Researcher: What surface does this 77-residue minibinder cover on its target, a PilZ domain-containing protein from Skermanella?

Target: MPTETRQLVFTDDEVTAALAAHNRMSQSRLFVGRIVSCRVRPGDDPAVDLTLRHETTGGTYQLAFGADVVGPALIRYCLEINIPLPRRGRKGFLTVQGRIAMTVTLEPHADPVC

Starting binder: SIVKEIIELLKKNGFSDIEFQKIGSFYEIWAEDDKDGEDWLFLLIKKDDKWTSYAWDGSKLKGQLTLEEIKEMIKNR

Predicted structure:
């Protein structure tokens, strides 16, 4: 049986929307204000640099978020928009041409765990 | 380990078909609630010797939770 690999490539707008929604849904706010820009860092962990604007002052500031925020935000995004995420399948992240992608690999010979 | 502890707690409290994996810097645990057949999803993140957790019942986010809150939710579902 062949191995099946699915790759979900997220646009910068999708990453921005995922982070904004994740911030809104978190008990403790991760940042304040509106995301003005989102820059994806190269690498195998999903990481971004955000430029944010305060709604009251109009001033801008920058925050960086690593995989511990971006990964869960993207998984939540997939669940929110009903992109199927197989519970069986090795998931990972990488960068494809400057964009974050989530990989899901289904192994044809996986045994029951436990 | 904390992941194994959560898995064992799930087994004791009416969850089955439990899968887990490490995704880069965080862990993913899926479990099926025997009560209604709904999948629950847990994401466990360790950073600077502290754990941050998220839980979903189906597609409904239960929140950003501490490990103790996760354990109580499992016990009291």
């Amino acid at each position: 049986m062949p191995t099946e690999t699915r790759q979900l490539v997220f646009t910068d707008d999708e990453v921005t929307a995922a982070l904004a929604a994740h911030n809104r849904m978190s008990q403790s706010r991760l940042f304040v204000g509106r995301i003005v820009s989102c820059r994806v860092r190269p690498g195998d962990d999903p990481a971004v640099d955000l430029t944010l604007r305060h709604e009251t002052t109009g001033g801008t500031y920058q925050l960086a978020f690593g995989a511990d925020v971006v990964g869960p935000a993207l998984i939540r995004y997939c669940l929110e928009i009903n992109i199927p995420l197989p519970r069986r399948g090795r998931k990972g992240f990488l960068t494809v041409q400057g964009r974050i992608a989530m990989t899901v690999t289904l192994e044809p010979h996986a045994d029951p765990v436990c | 380990s904390i992941v194994k502890e959560i898995i064992e707690l799930l087994k004791k409290n009416g969850f089955s078909d439990i899968e887990f994996q490490k995704i880069g810097s965080f862990y993913e645990i899926w479990a099926e609630d025997d009560k209604d057949g709904e999948d629950w999803l847990f994401l466990l993140i360790k950073k600077d010797d502290k754990w941050t957790s998220y839980a979903w019942d189906g597609s409904k986010l239960k929140g950003q939770l501490t490990l103790e809150e996760i354990k109580e939710m499992i016990k009291n579902r």

Modeller: It covers a largely nonpolar helical patch around target Pro72, Ile75 and Leu79, flanked by a basic stretch from Arg87 to Lys91 and a rim from His22 to Gln27. Every structure and outcome here is a computed estimate, not a measurement.

Researcher: Binder Ile23 rests against target Lys91 and Phe93. Tell me whether isoleucine 23 to phenylalanine leaves the binder holding the target more or less tightly.

Modeller: More tightly, by prediction, so it becomes the baseline, the best design so far, on which the next is built. The ring keeps target Lys91 but loses Phe93, so the local contacts don't explain the gain.

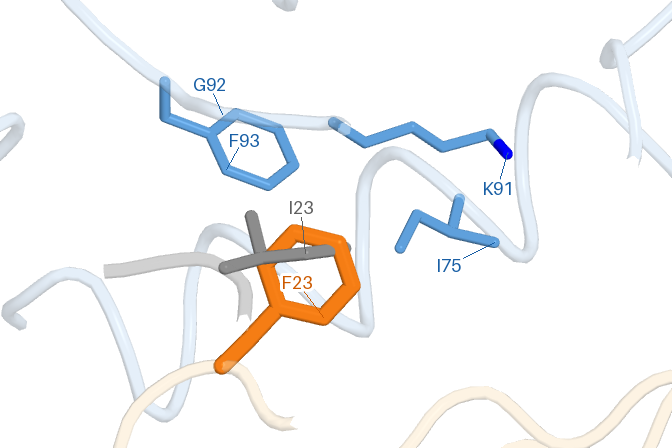
Isoleucine 23 (gray) to phenylalanine (orange), with target Lys91 and Phe93 in blue. Here and below, any dashes link polar atoms that lie close in one sampled model; the text follows the consensus of the predictions, so the two can differ.

Researcher: Take glutamine 21 to asparagine, serine 25 to valine and lysine 47 to valine. The glutamine meets target Arg90 and hydrogen-bonds to Lys91's backbone, the serine grazes Asp68, and the lysine touches Leu30. Is this a stronger binder?

Modeller: No, it is predicted to be far weaker. Binder Asn21 bonds to target Arg87's backbone instead, Val47 meets target Asp68, and hydrogen bonds at the rim disappear. No single substitution can be blamed.

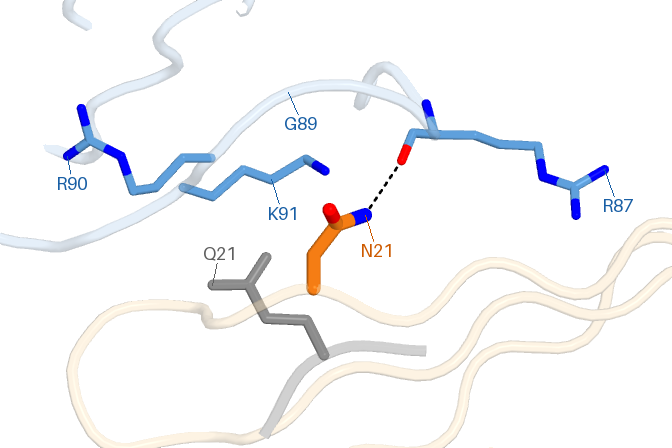
Glutamine 21 to asparagine, with target Arg87, Arg90 and Lys91.

Researcher: Binder Glu19 forms a salt bridge with target Arg88. True or false: glutamate 19 to lysine favors binding.

Modeller: False; predicted binding is about unchanged, and the baseline stays. The lysine only brushes target Arg88, but binder Glu32 takes over the bridge, which may compensate.

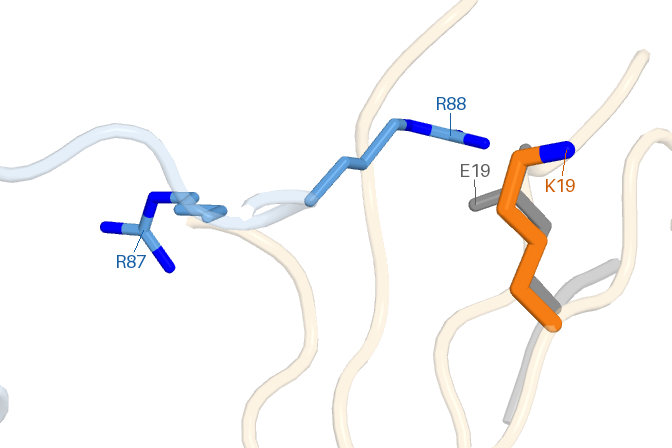
Glutamate 19 to lysine, with target Arg87 and Arg88.

Researcher: How would you categorise serine 25 to histidine, phenylalanine 26 to valine and glutamine 64 to methionine? The serine grazes target Asp68, the ring covers Gly71, Pro72 and Ile75, and the glutamine hydrogen-bonds along Met25 to Gln27.

Modeller: Strongly affinity-reducing, as modelled. The histidine meets target Ala67 and Asp68, the valine loses Gly71, and the methionine touches the rim without hydrogen bonds. Either loss could contribute.

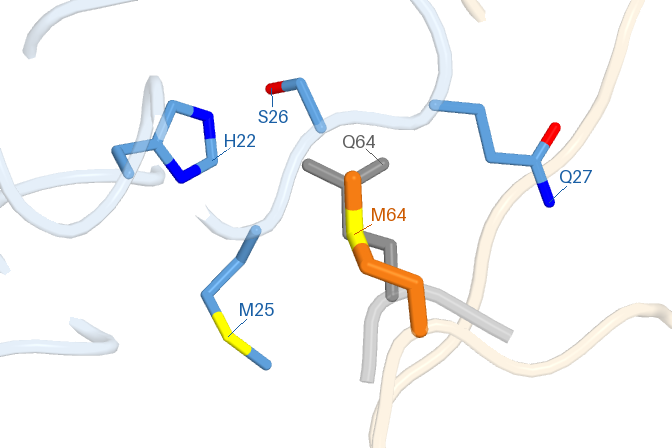
Glutamine 64 to methionine, with target Met25, Ser26 and Gln27.

Researcher: Binder Lys62, in a loop, has no lasting target contact. Would you expect lysine 62 to tyrosine to help?

Modeller: Yes, it is predicted to help, and joins the baseline. The tyrosine makes no lasting contact either, leaving the gain unexplained.

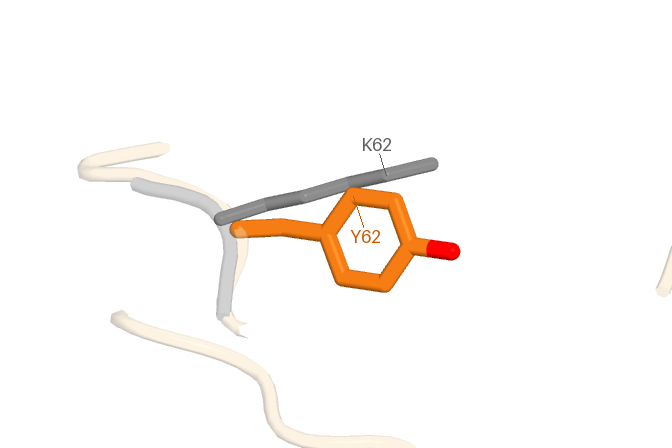
Lysine 62 to tyrosine, with no target residue close enough to draw.

Researcher: Binder Glu19 now only skims target Arg87 and Arg88. Does glutamate 19 to valine leave binding better or worse?

Modeller: Worse, by prediction. The valine hardly reaches target Arg87, the binder shifts, and its Gln21 trades the backbone bond with target Lys91 for others. That rearrangement may be the cost.

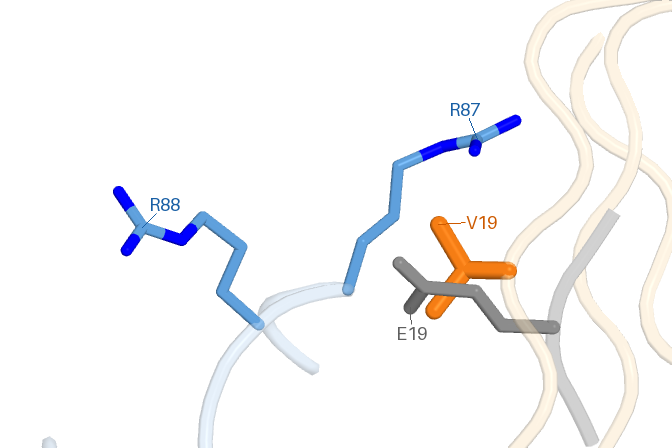
Glutamate 19 to valine, with target Arg87 and Arg88.

Researcher: Combine glutamate 19 to valine with phenylalanine 20 to valine and glutamine 64 to glutamate. The phenylalanine has no regular target partner, while the glutamine bonds to the rim. Is this design stronger?

Modeller: Yes, it is predicted stronger, and all three carry forward. Binder Val19 lies against target Arg87 and Arg88, while Val20 stays out of contact. Binder Glu64 bonds to the backbones of target Met25, Gln27 and Ser28. Since Val19 alone hurts, the gain presumably needs one or both companions.

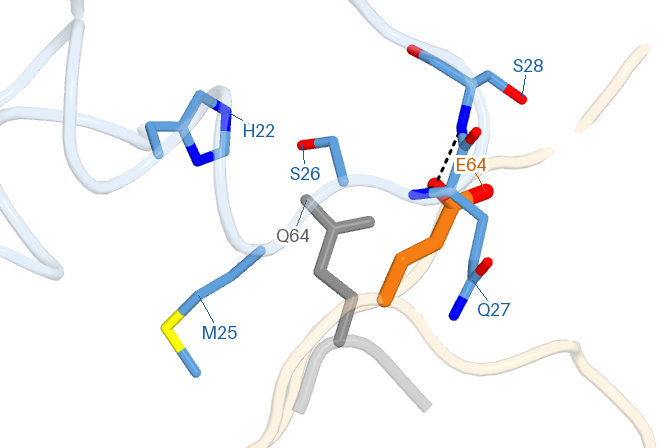
Glutamine 64 to glutamate, with target Met25, Ser26, Gln27 and Ser28.

Researcher: Binder Ser25 grazes target Ala67 and Asp68, and binder Glu32 pairs with target Arg87. Binder Tyr54 touches target His22 and Arg76 and bonds to Ser26. True or false: serine 25 to glycine, glutamate 32 to leucine and tyrosine 54 to phenylalanine together favor binding.

Modeller: True, as computed, making this the baseline. The glycine skims target Asp68, the leucine lies along Arg87, and the phenylalanine contacts His22, Met25, Ser26 and Arg76. Nonpolar packing may repay the lost polar bonds, though no substitution is isolated.

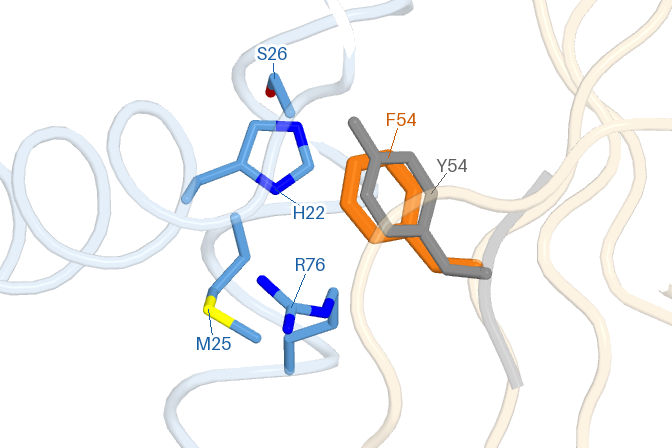
Tyrosine 54 to phenylalanine, with target His22, Met25, Ser26 and Arg76.

Researcher: Categorise leucine 32 to methionine, leucine 43 to tryptophan and glutamate 64 to phenylalanine. The old residues respectively touch target Arg87; Pro72, Ile75 and Arg76; and the rim.

Modeller: Strongly affinity-reducing, by prediction. The binder shifts, the methionine scarcely reaches target Arg87, the tryptophan keeps only Ile75, and the phenylalanine meets the rim without hydrogen bonds. The bulky rings may prevent a close fit.

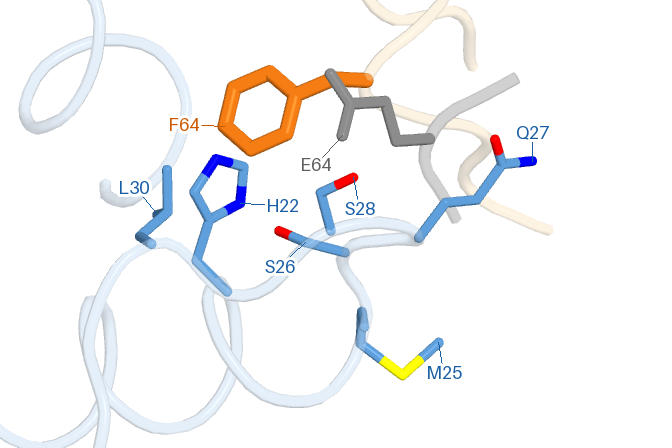
Glutamate 64 to phenylalanine, with target His22, Ser26 and Leu30.

Researcher: Would glutamate 64 to serine, threonine 66 to glutamine and glutamate 69 to leucine help? The first position bonds to the backbones of target Met25 and Gln27; the others just brush Gln27.

Modeller: No, they are expected to hinder binding greatly. The serine keeps only the bond to target Met25, the glutamine still brushes Gln27, and the leucine makes no lasting contact. Serine may be too short, though its companions could matter too.

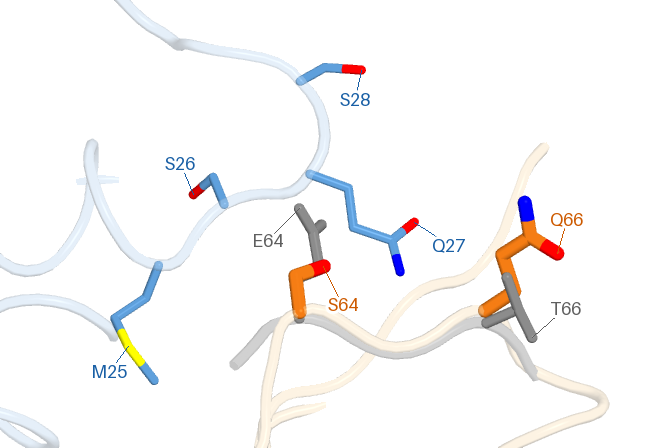
Glutamate 64 to serine and threonine 66 to glutamine, with target Met25 through Ser28.

Researcher: Binder Gly25 only skims target Asp68. Is binding better or worse with glycine 25 to valine?

Modeller: Far worse, as modelled. The valine presses against target Asp68. A branched, nonpolar side chain may crowd that carboxylate or strain the binder's loop.

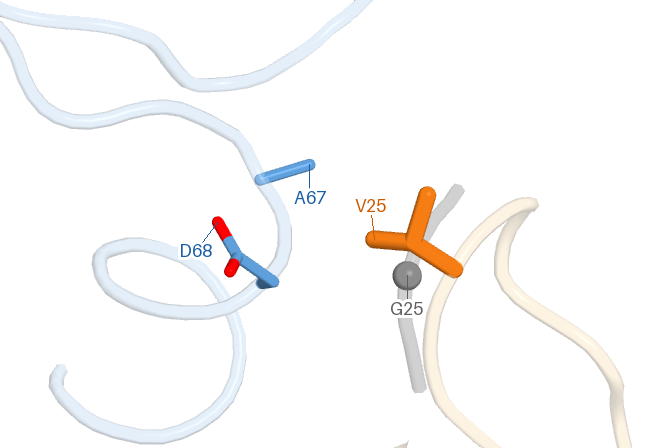
Glycine 25 to valine, with target Ala67 and Asp68.

Researcher: Binder Leu65 lightly touches target Gln27. Does leucine 65 to methionine give a stronger binder?

Modeller: No, it is predicted to bind about as well, so leucine stays. The methionine has no lasting target contact, suggesting a peripheral loop position.

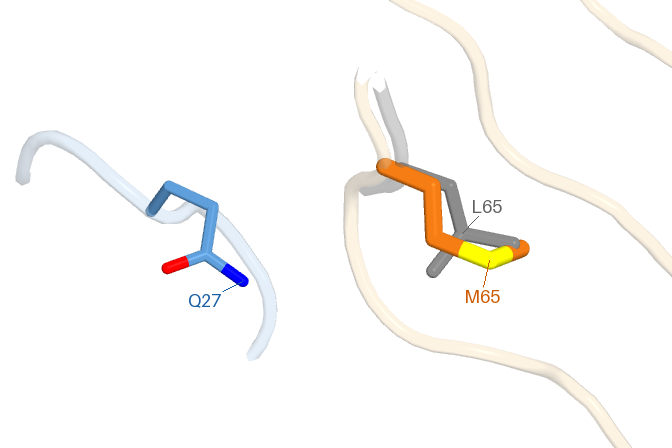
Leucine 65 to methionine, with target Gln27.

Researcher: Binder Ile45, on the third strand, grazes target Asp68 and Pro72. True or false: isoleucine 45 to glutamine favors binding.

Modeller: False; computed binding is about equal, and the baseline holds. The glutamine hydrogen-bonds to target Asp68's backbone, perhaps merely repaying the cost of shedding water.

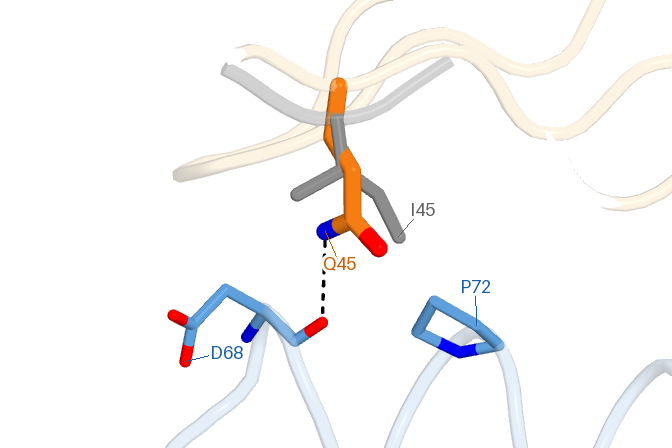
Isoleucine 45 to glutamine, with target Asp68 and Pro72.

Researcher: Categorise leucine 32 to glutamine, phenylalanine 54 to tyrosine and leucine 61 to aspartate. The old residues respectively contact target Arg87; the rim and Arg76; and Arg76, Leu79 and Glu80.

Modeller: Affinity-reducing, by prediction. The glutamine keeps target Arg87, and the tyrosine bonds to His22 and Ser26. The aspartate bridges to target Arg76 but sits near Glu80, so repulsion and lost packing may outweigh the new bonds.

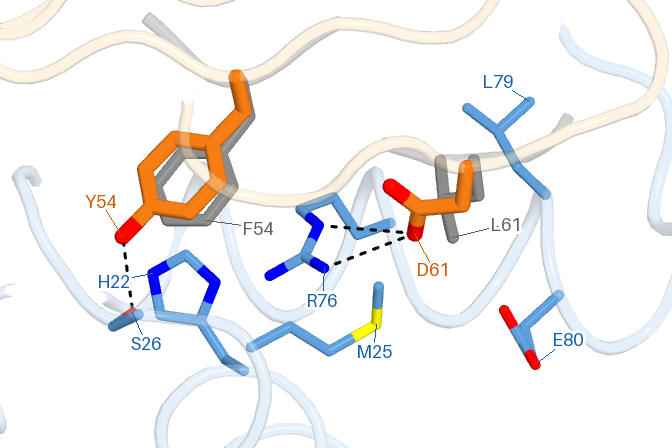
Phenylalanine 54 to tyrosine and leucine 61 to aspartate, with target His22, Ser26, Arg76 and Glu80.

Researcher: Would glycine 25 to aspartate, phenylalanine 26 to isoleucine and glutamate 28 to aspartate help? The glycine skims target Asp68, the ring covers Ala67, Gly71, Pro72 and Ile75, and the glutamate lies along Lys91 in a salt bridge.

Modeller: No, they are predicted to hinder binding severely. Binder Asp25 finds no partner, the isoleucine keeps only target Gly71 and Pro72, and binder Asp28 retains the bridge without the packing. Reduced coverage plausibly contributes.

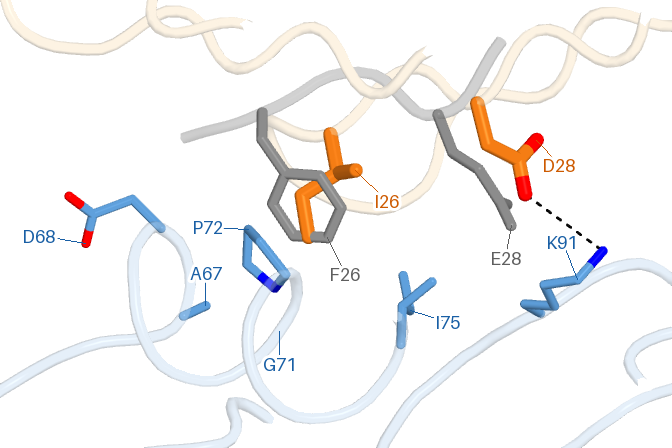
Phenylalanine 26 to isoleucine and glutamate 28 to aspartate, with target Gly71, Pro72, Ile75 and Lys91.

Researcher: Take glutamine 21 to arginine, glutamate 28 to histidine and isoleucine 45 to leucine. The glutamine and glutamate hold target Lys91, while the isoleucine grazes Asp68 and Pro72. Better or worse?

Modeller: Far worse, as computed, and the binder's placement is too uncertain to assign contacts. Adding positive charge and removing an acid beside a basic stretch is a possible cause.

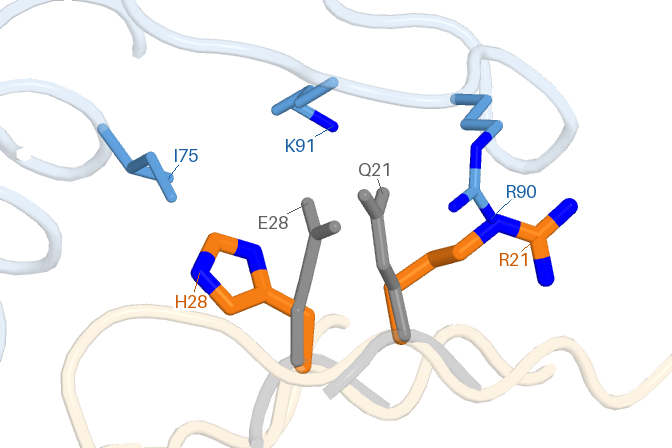
Glutamine 21 to arginine and glutamate 28 to histidine, overlaid on the baseline pose, with target Ile75, Arg90 and Lys91.

Researcher: Binder Gln21 touches target Arg90 and Lys91, bonding to the latter's backbone. Is the glutamine 21 to methionine design stronger?

Modeller: No, it is predicted weaker. Only the contact with target Arg90 survives. Methionine lacks the amide, so the lost hydrogen bond probably matters.

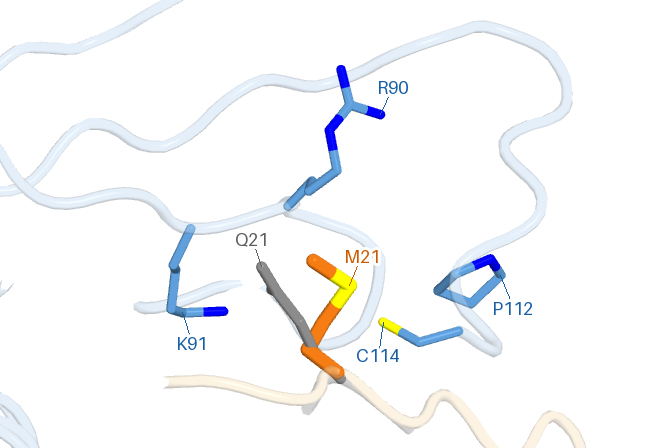
Glutamine 21 to methionine, with target Arg90 and Lys91.

Researcher: Consider phenylalanine 23 to isoleucine, glutamate 38 to arginine and aspartate 49 to glycine. Only the phenylalanine has lasting contacts, now with target Lys91 and Phe93. True or false: these favor binding.

Modeller: False; they are predicted to disfavor it. The isoleucine keeps both partners, and the other two remain out of contact. This fits the earlier preference for phenylalanine, though the companions may contribute.

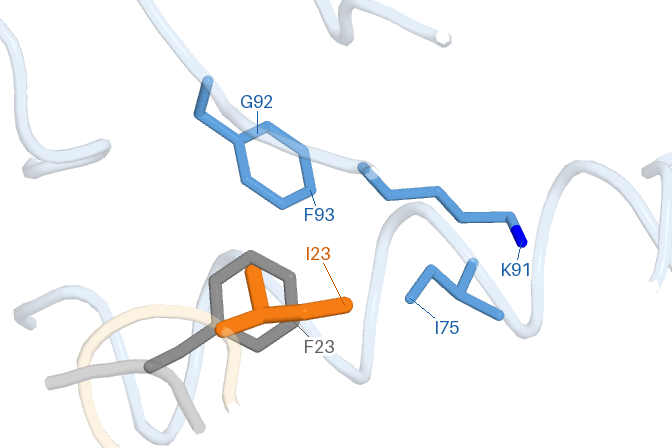
Phenylalanine 23 to isoleucine, with target Lys91 and Phe93.

Researcher: Which design is best overall?

Modeller: The one carrying Val19, Val20, Phe23, Gly25, Leu32, Phe54, Tyr62 and Glu64. It is predicted to bind far better than the starting design, with a confidently modelled interface.

Its sequence: SIVKEIIELLKKNGFSDIVVQKFGGFYEIWALDDKDGEDWLFLLIKKDDKWTSFAWDGSKLYGELTLEEIKEMIKNR

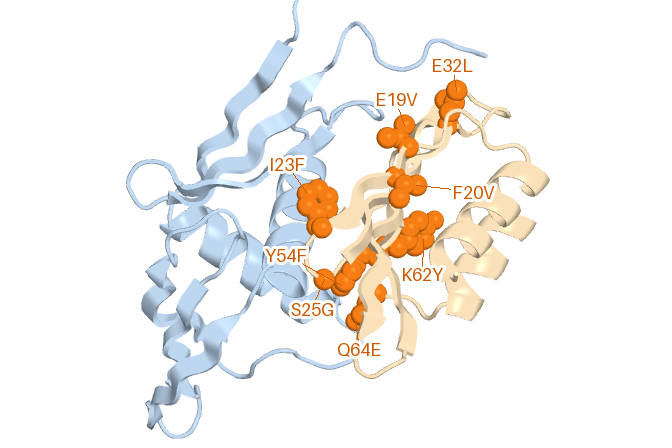
The whole final complex, target pale blue and binder pale orange, with side chains that differ from the start as orange spheres.

Researcher: What does this target want from a binder?

Modeller: Over the target's helical patch, the predictions favor nonpolar side chains: binder Phe26, Leu43, Trp56 and Leu61, with Phe54 reaching the rim.

Along the basic stretch, they favor an amide that reaches target Lys91's backbone, supplied by binder Gln21, alongside aromatic Phe23 and acidic Glu28. Binder Asp17, Asp39 and Trp30 also engage target Arg87, though their importance is untested. At the rim, the favored design uses binder Glu64, long and polar, to bond with the target's backbone.

The predictions favor keeping binder position 25 small, and argue against valine there or methionine at 21. Less certainly, because these substitutions come in groups, they discourage shrinking 26, enlarging 43, placing an acid at 61, putting short or nonpolar residues at 64, and adding positive charge near target Lys91.